Reading the interface between a minibinder and a ferritin-like protein

The target is a ferritin-like domain-containing protein from cyanobacteria (Cyanophyceae). Its site is largely helical, with nonpolar, aromatic and charged side chains and a few bordering loops.

Target sequence: MRLPLGLDAEVFLSILIGAMDTEAPIRGYTQTSRQYLEKLHPQMARFVGGTVGENGELLELGLWEKEERQHTPALIKIYTQLTGEKITPKLRTVRGYLPTDDAYEDLYRHGLHRIATEYGATCLYIWLMAHTTGALQDVLEELAQDEINHMTKFWGFGVWAFPDTGLMRIGRTLIKTRSPFWSS

The starting binder has 68 residues and forms two helices joined by a loop.

Starting sequence: RRRIIRKLYRRFRRLLFRLRRNERENERFFAKNGGDGNEEKPRRYRRQARIMFRRFFRAMLRALRRLR

Predicted starting complex, target first:
Amino acid sequence: MRLPLGLDAEVFLSILIGAMDTEAPIRGYTQTSRQYLEKLHPQMARFVGGTVGENGELLELGLWEKEERQHTPALIKIYTQLTGEKITPKLRTVRGYLPTDDAYEDLYRHGLHRIATEYGATCLYIWLMAHTTGALQDVLEELAQDEINHMTKFWGFGVWAFPDTGLMRIGRTLIKTRSPFWSS
Amino acid sequence: RRRIIRKLYRRFRRLLFRLRRNERENERFFAKNGGDGNEEKPRRYRRQARIMFRRFFRAMLRALRRLR
Repeated sequence: MRLPLGLDAEVFLSILIGAMDTEAPIRGYTQTSRQYLEKLHPQMARFVGGTVGENGELLELGLWEKEERQHTPALIKIYTQLTGEKITPKLRTVRGYLPTDDAYEDLYRHGLHRIATEYGATCLYIWLMAHTTGALQDVLEELAQDEINHMTKFWGFGVWAFPDTGLMRIGRTLIKTRSPFWSS
Repeated sequence: RRRIIRKLYRRFRRLLFRLRRNERENERFFAKNGGDGNEEKPRRYRRQARIMFRRFFRAMLRALRRLR
């Protein structure tokens, strides 16, 4: 497979494999965030954590999680079409959501990390689009649209729920929480 | 090369259109946020998302032109 802008196919495939492997289960975040979101904004709670029954059982996944779960199969399909080979993504250790005794700050902190993750994914898919054409580019554009939808929803919630935030608080929050979530 | 970049730009414009549509949808989705009536900060942050993606796209185009 020749990439139209000169990118090494091996580099492109390595990035594609990395993207497949980083789609980690998000149940810890959605379960905890849903609880706090339900009181603040029930529609956002459903978007993130889905619909639960009277006993707390998950009846339906939220739209965010439904869309995220479709990304890995799409990436595998792209890989198989490019290489003619099948691939199984590597299992990753699920990193749990680690709440503190301040639920409001937890929601802020994890919301910022979610926004950053969705923005990064959007940028990654746009970059991969730039190195493909045709049907591959169509699929990558759809993935990018999903990530734009996710990022803008979390961004909108953050602006709505935390109107007093600013660049300094954002920076401190991301630096302060880097160790438990990003470095371990 | 130039034809490929024009096609990429058209696709990026579709992504920007999606972003604008999401902003309108989000206005309704978050309409019941404690209405003190101040919309200035939310409008600034929504504009920032568009700026972030445009800046990224321009940087990406510069990098792609260097790759040859």

All structures and effects described here come from computational prediction, not from measurement. Each round alters the running best, initially the starting binder, and is judged against it.

In the first round, Q48D is predicted to lower binding. Gln48, in the binder's second helix, only grazes target Trp155, and the variant cannot be placed on the target with confidence. A shorter, negatively charged side chain may be a poor neighbor for that aromatic ring.

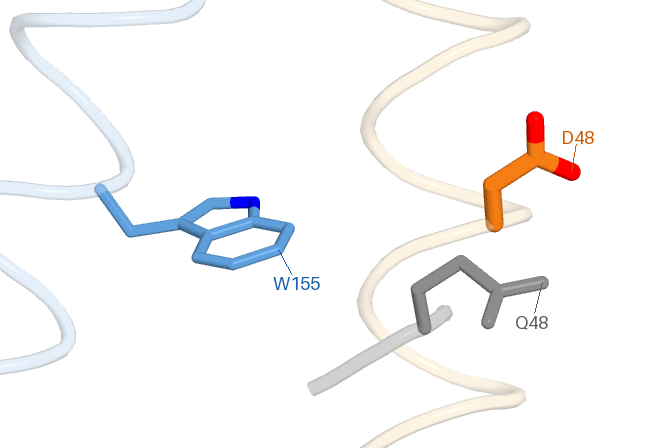
Q48D, overlaid on the earlier pose beside target Trp155, with the old side chain gray, the new one orange and target residues blue. The close-ups each come from a single predicted structure, whose polar contacts are dashed; the text counts only contacts that most of the models share.

With I4E and N22A together, the binder is expected to bind less tightly. In the first helix, Ile4 rests against target Leu5 and Asn22 hydrogen-bonds to target Thr152. The pair gives up both a nonpolar side chain and a polar one, leaving no reliable pose, and this round cannot divide the blame.

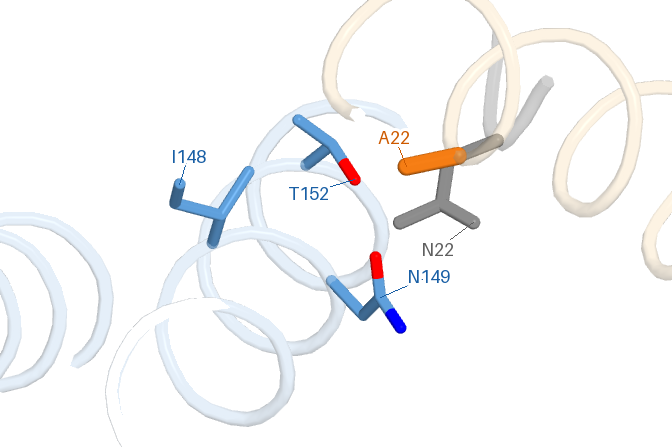
N22A near target Ile148, Asn149 and Thr152.

The binder bearing L19N is predicted to engage the target less tightly than the running best does. Leu19 of the first helix lies against target Ile148, whereas the variant's position is uncertain. Asparagine is similar in size but polar, so it probably makes a poor partner for isoleucine.

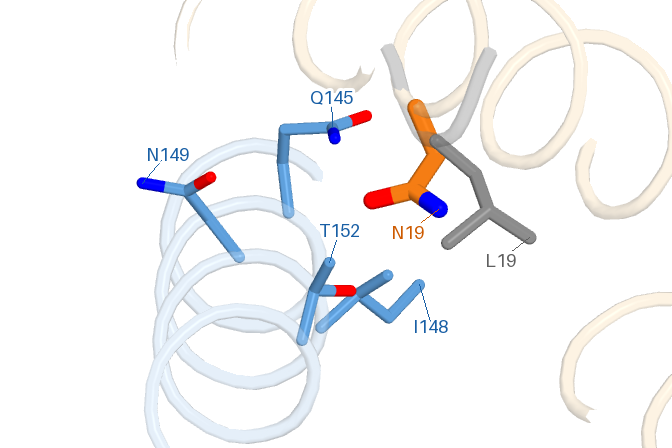
L19N near target Gln145, Ile148, Asn149 and Thr152.

Engineered into the running best, F57L loosens predicted binding. Phe57, in the second helix, makes only glancing contact with target Ile126, yet leucine leaves the complex poorly defined. That contact explains little, although the ring might help support the binder's own fold.

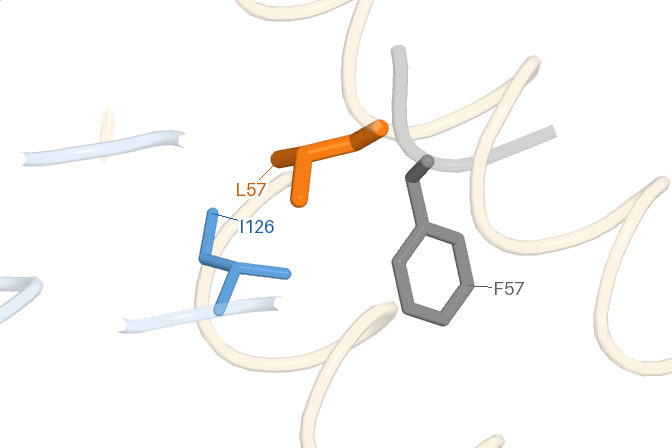
F57L beside target Ile126.

The prediction for L8R is impaired binding. Leu8 of the first helix sits on target Met129 and Ala130, and no dependable arrangement emerges with arginine. Burying a charge against these nonpolar residues would likely be costly.

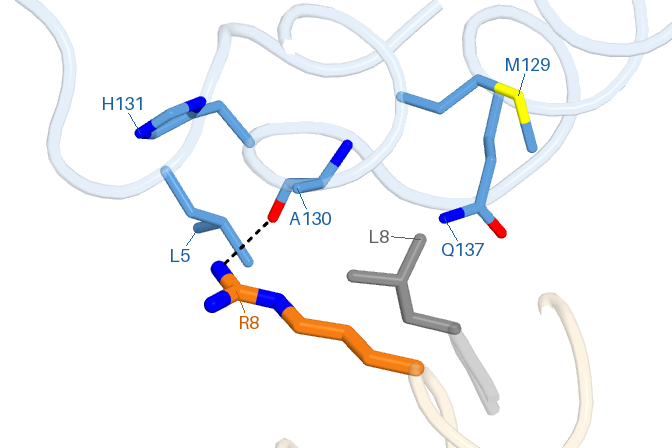
L8R near target Leu5, Met129, Ala130, His131 and Gln137.

Here R44V and A63H together raise predicted binding, and this design becomes the running best. Neither position, both in the second helix, touches the target consistently before or after the change. Elsewhere, binder Arg1 gains a hydrogen bond to the backbone of target Leu5. The benefit may be indirect and cannot be assigned to either substitution.

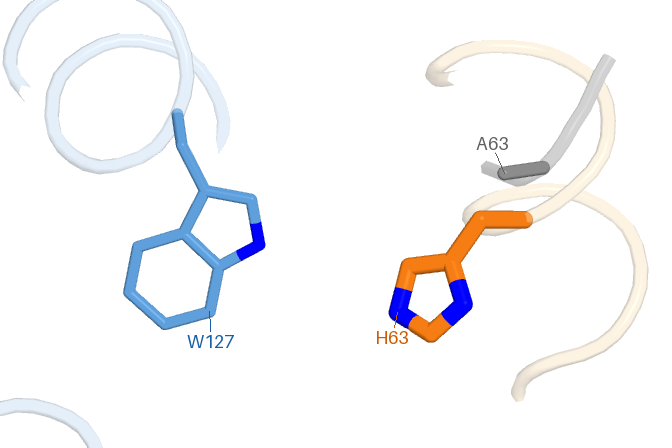
A63H near target Trp127.

With R11Q, the binder is expected to bind much less tightly. Arg11 of the first helix forms salt bridges with target Asp138 and Glu141, hydrogen-bonds to Gln137 and lies along Met129. The glutamine variant has no trustworthy pose, probably because it lacks the charge and reach that this acidic patch calls for.

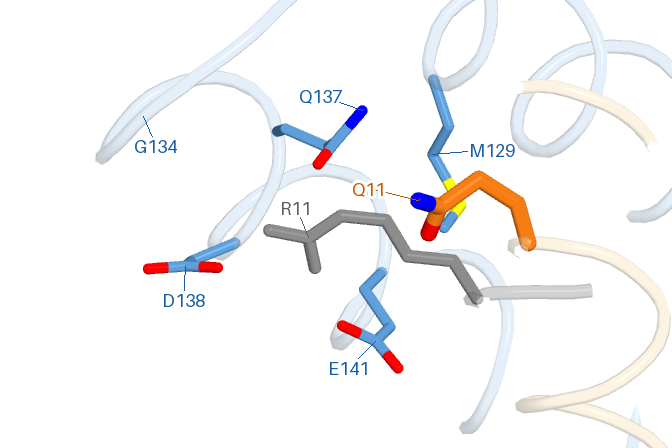
R11Q near target Met129, Gly134, Gln137, Asp138 and Glu141.

The binder bearing M60Y is predicted to engage the target far less tightly than the running best does. Met60, in the second helix, nestles against target Ile126, Trp127 and Ala130, but the variant fails to settle into a clear position. Flexible methionine can adapt to a surface that a rigid, hydroxyl-bearing ring may crowd.

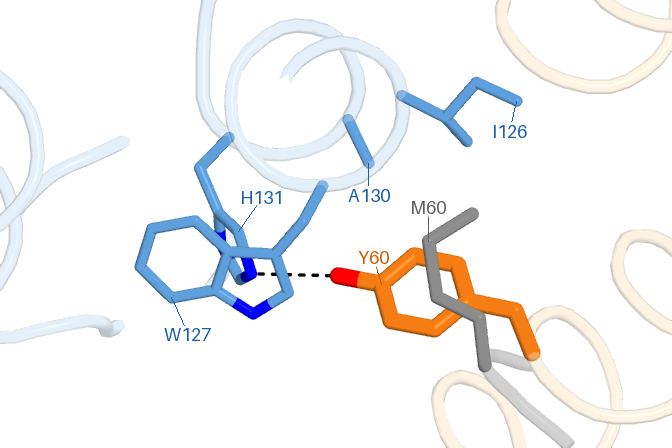
M60Y near target Ile126, Trp127, Ala130 and His131.

Introduced into the running best, H63F greatly loosens predicted binding. Binder His63 has no persistent target contact at this stage, yet phenylalanine leaves the pose in doubt. The contacts do not explain this loss, which warns against assuming that such a position is free to vary.

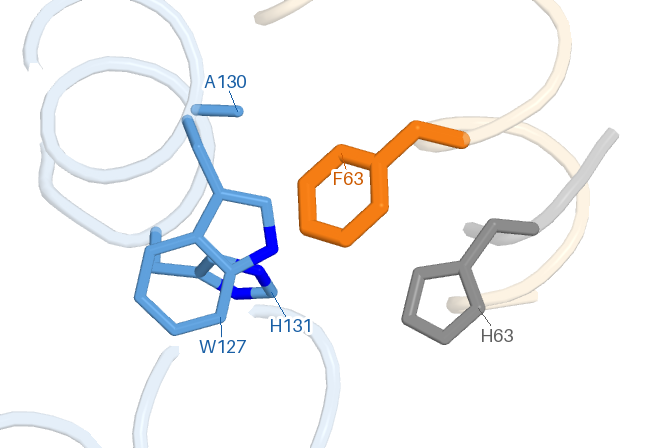
H63F, overlaid on the earlier pose near target Trp127, Ala130 and His131.

The prediction for F29Y with K41E is severely impaired binding. Phe29 of the first helix leans on target Lys153 and Phe157, while Lys41 of the second hydrogen-bonds to the backbone of target Pro163. The variant cannot be positioned reliably. The added hydroxyl, the charge reversal or both could be responsible.

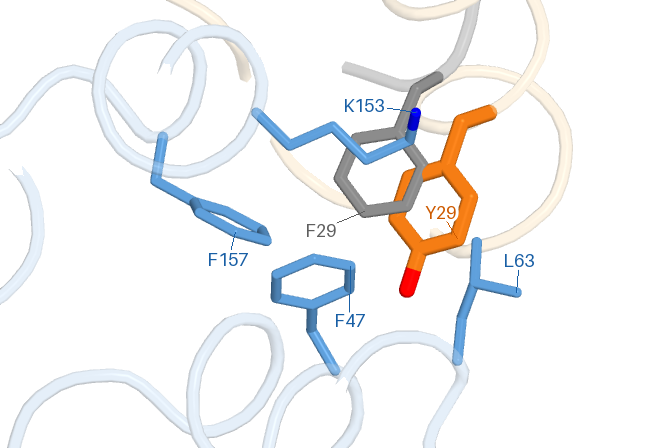
F29Y near target Phe47, Leu63, Lys153 and Phe157.

Here R14Y sharply lowers predicted binding. Arg14, one helical turn from binder Arg11, also forms a salt bridge with target Glu141. Tyrosine cannot supply that charge pairing, which plausibly explains why no clear binding arrangement remains.

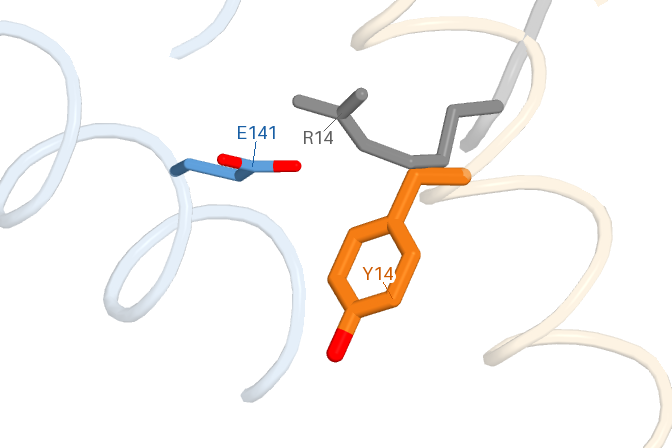
R14Y beside target Glu141.

With G35L and R55I, the binder is expected to bind less tightly. Gly35, in the binder's loop, only brushes target Trp160, whereas Leu35 packs against target Gln43, Phe157 and Trp160 and makes a backbone hydrogen bond to the last. Position 55, in the second helix, has no steady contact in either form.

The binder also shifts. Its Phe12 gains contact with target Met129, and its Lys41 trades target Pro163 for Val159 and Trp160, but its Leu15 loses target Ile126 and Ile148. New contacts may therefore come at the expense of established ones, though neither substitution is tested alone.

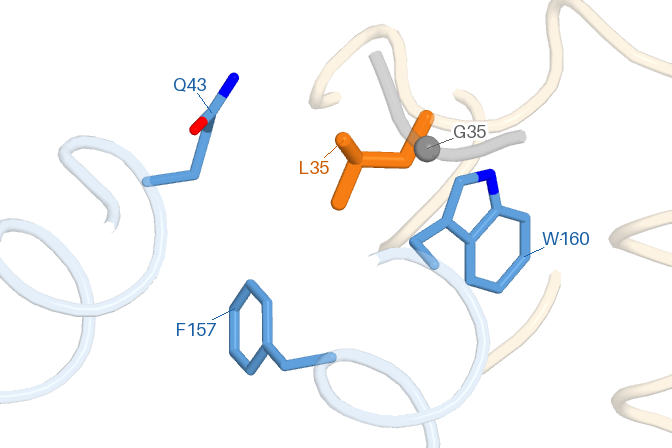
G35L near target Gln43, Phe157 and Trp160.

The binder bearing A59I is predicted to engage the target more tightly than the running best does, and takes its place. Ala59 of the second helix makes no lasting contact, while isoleucine lightly touches target Tyr119, Cys123 and Ile126. The larger side chain may fill spare room beside this nonpolar patch. The gain comes even though binder Lys41 loses its hydrogen bond to the backbone of target Pro163.

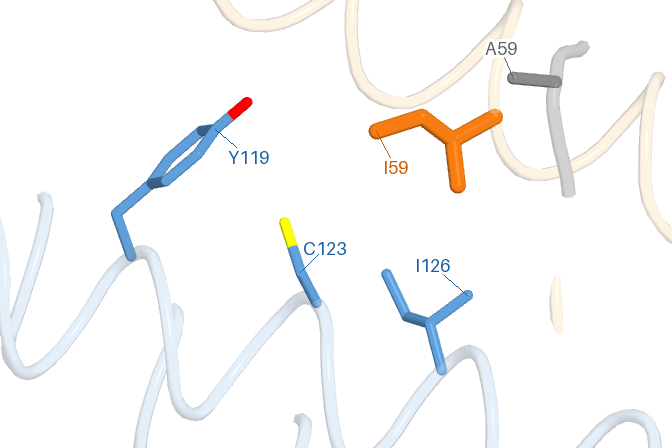
A59I near target Tyr119, Cys123 and Ile126, with the earlier binder overlaid on the new pose.

Engineered alone into the running best, N22A loosens predicted binding. Binder Asn22 now packs against target Thr152, and alanine only skims target Asn149 and Thr152, suggesting that it is too short. N22A may thus have contributed to the earlier loss alongside I4E, whose own effect remains unknown.

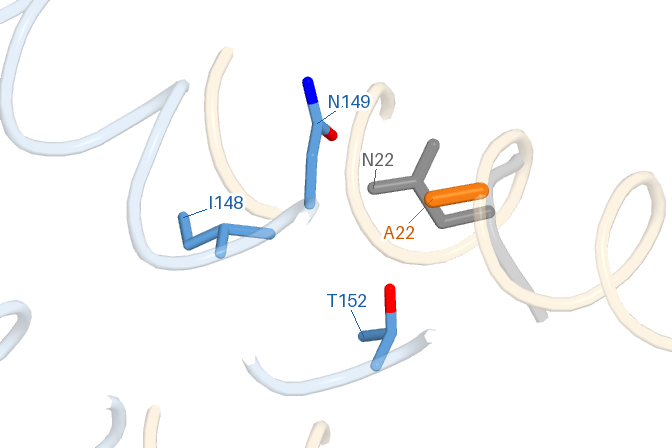
N22A beside target Ile148, Asn149 and Thr152.

The prediction for F30T is greatly impaired binding. Phe30 of the first helix covers target Lys153, Gly156, Phe157 and Trp160, and its backbone hydrogen-bonds to Trp160. With threonine, the complex is no longer well defined. A small, polar side chain probably cannot replace a ring that fills the space over a glycine and between aromatic neighbors.

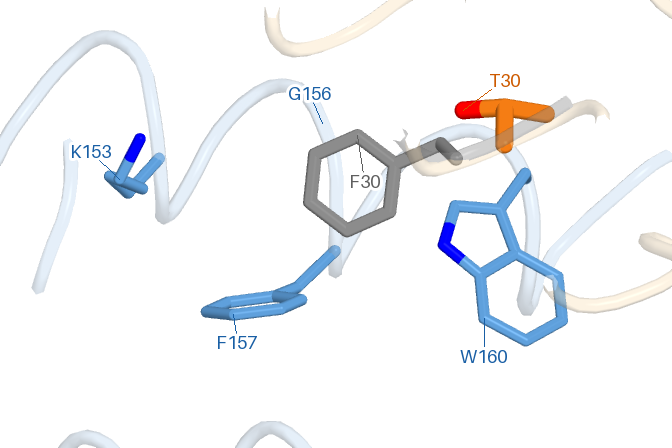
F30T near target Lys153, Gly156, Phe157 and Trp160.

Here F12Y and R14Q together markedly lower predicted binding, with no convincing pose. In the first helix, Phe12 contacts target Ile126 and Met129, and Arg14 pairs with target Glu141. Losing that charge fits the R14Y result, but a hydroxyl on the nonpolar patch could also hurt, and the effects cannot be separated.

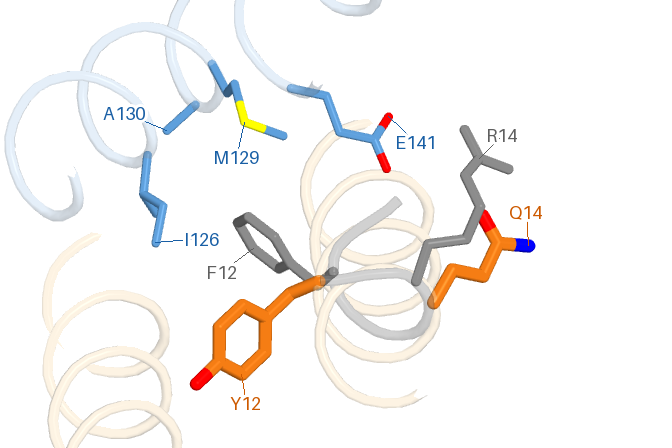
F12Y and R14Q near target Ile126, Met129, Ala130 and Glu141.

With P42S, the binder is expected to bind more tightly, and the substitution is kept. Both proline and serine, early in the second helix, lie against target Trp160. Farther along, binder Arg55 gains a hydrogen bond to target Tyr119, and binder Arg66 gains contact with target His131. Removing proline's backbone constraint may let the helix seat itself better.

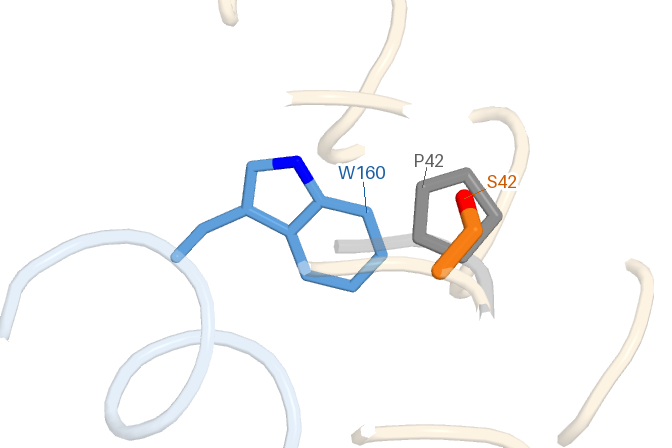
P42S beside target Trp160.

The best design overall carries P42S, R44V, A59I and A63H. It is predicted to bind far more tightly than the starting binder, with a confidently modelled interface in which its Val44 meets target Val159 and its His63 meets target Trp127 and Ala130.

Final sequence: RRRIIRKLYRRFRRLLFRLRRNERENERFFAKNGGDGNEEKSRVYRRQARIMFRRFFRIMLRHLRRLR

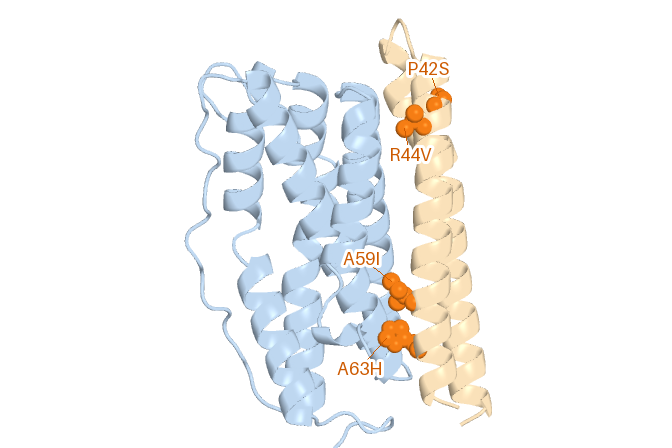
The final complex, with the target pale blue, the binder pale orange and side chains that differ from the start as orange spheres.

For this target, the predictions favor a first helix with positive charge at Arg11 and Arg14, facing target Asp138 and Glu141. They favor nonpolar Leu8 against target Met129 and Ala130, Leu19 against target Ile148, and aromatic Phe30 beside target Gly156, Phe157 and Trp160. Binder Asn22 offers the length and polarity to hydrogen-bond with target Asn149 and Thr152. Binder Phe12, Leu15 and Phe56 add nonpolar packing in the model, though none is tested alone.

In the second helix, the predictions favor flexible Met60 and branched Ile59 near target Ile126, neutral Gln48 beside target Trp155, phenylalanine over leucine at 57, serine over proline at 42, and the Val44 and His63 pair. They argue against removing the charges that face the acidic patch, putting polar groups on the nonpolar contacts, shrinking binder residue 22 or 30, and introducing tyrosine at 60 or phenylalanine at 63.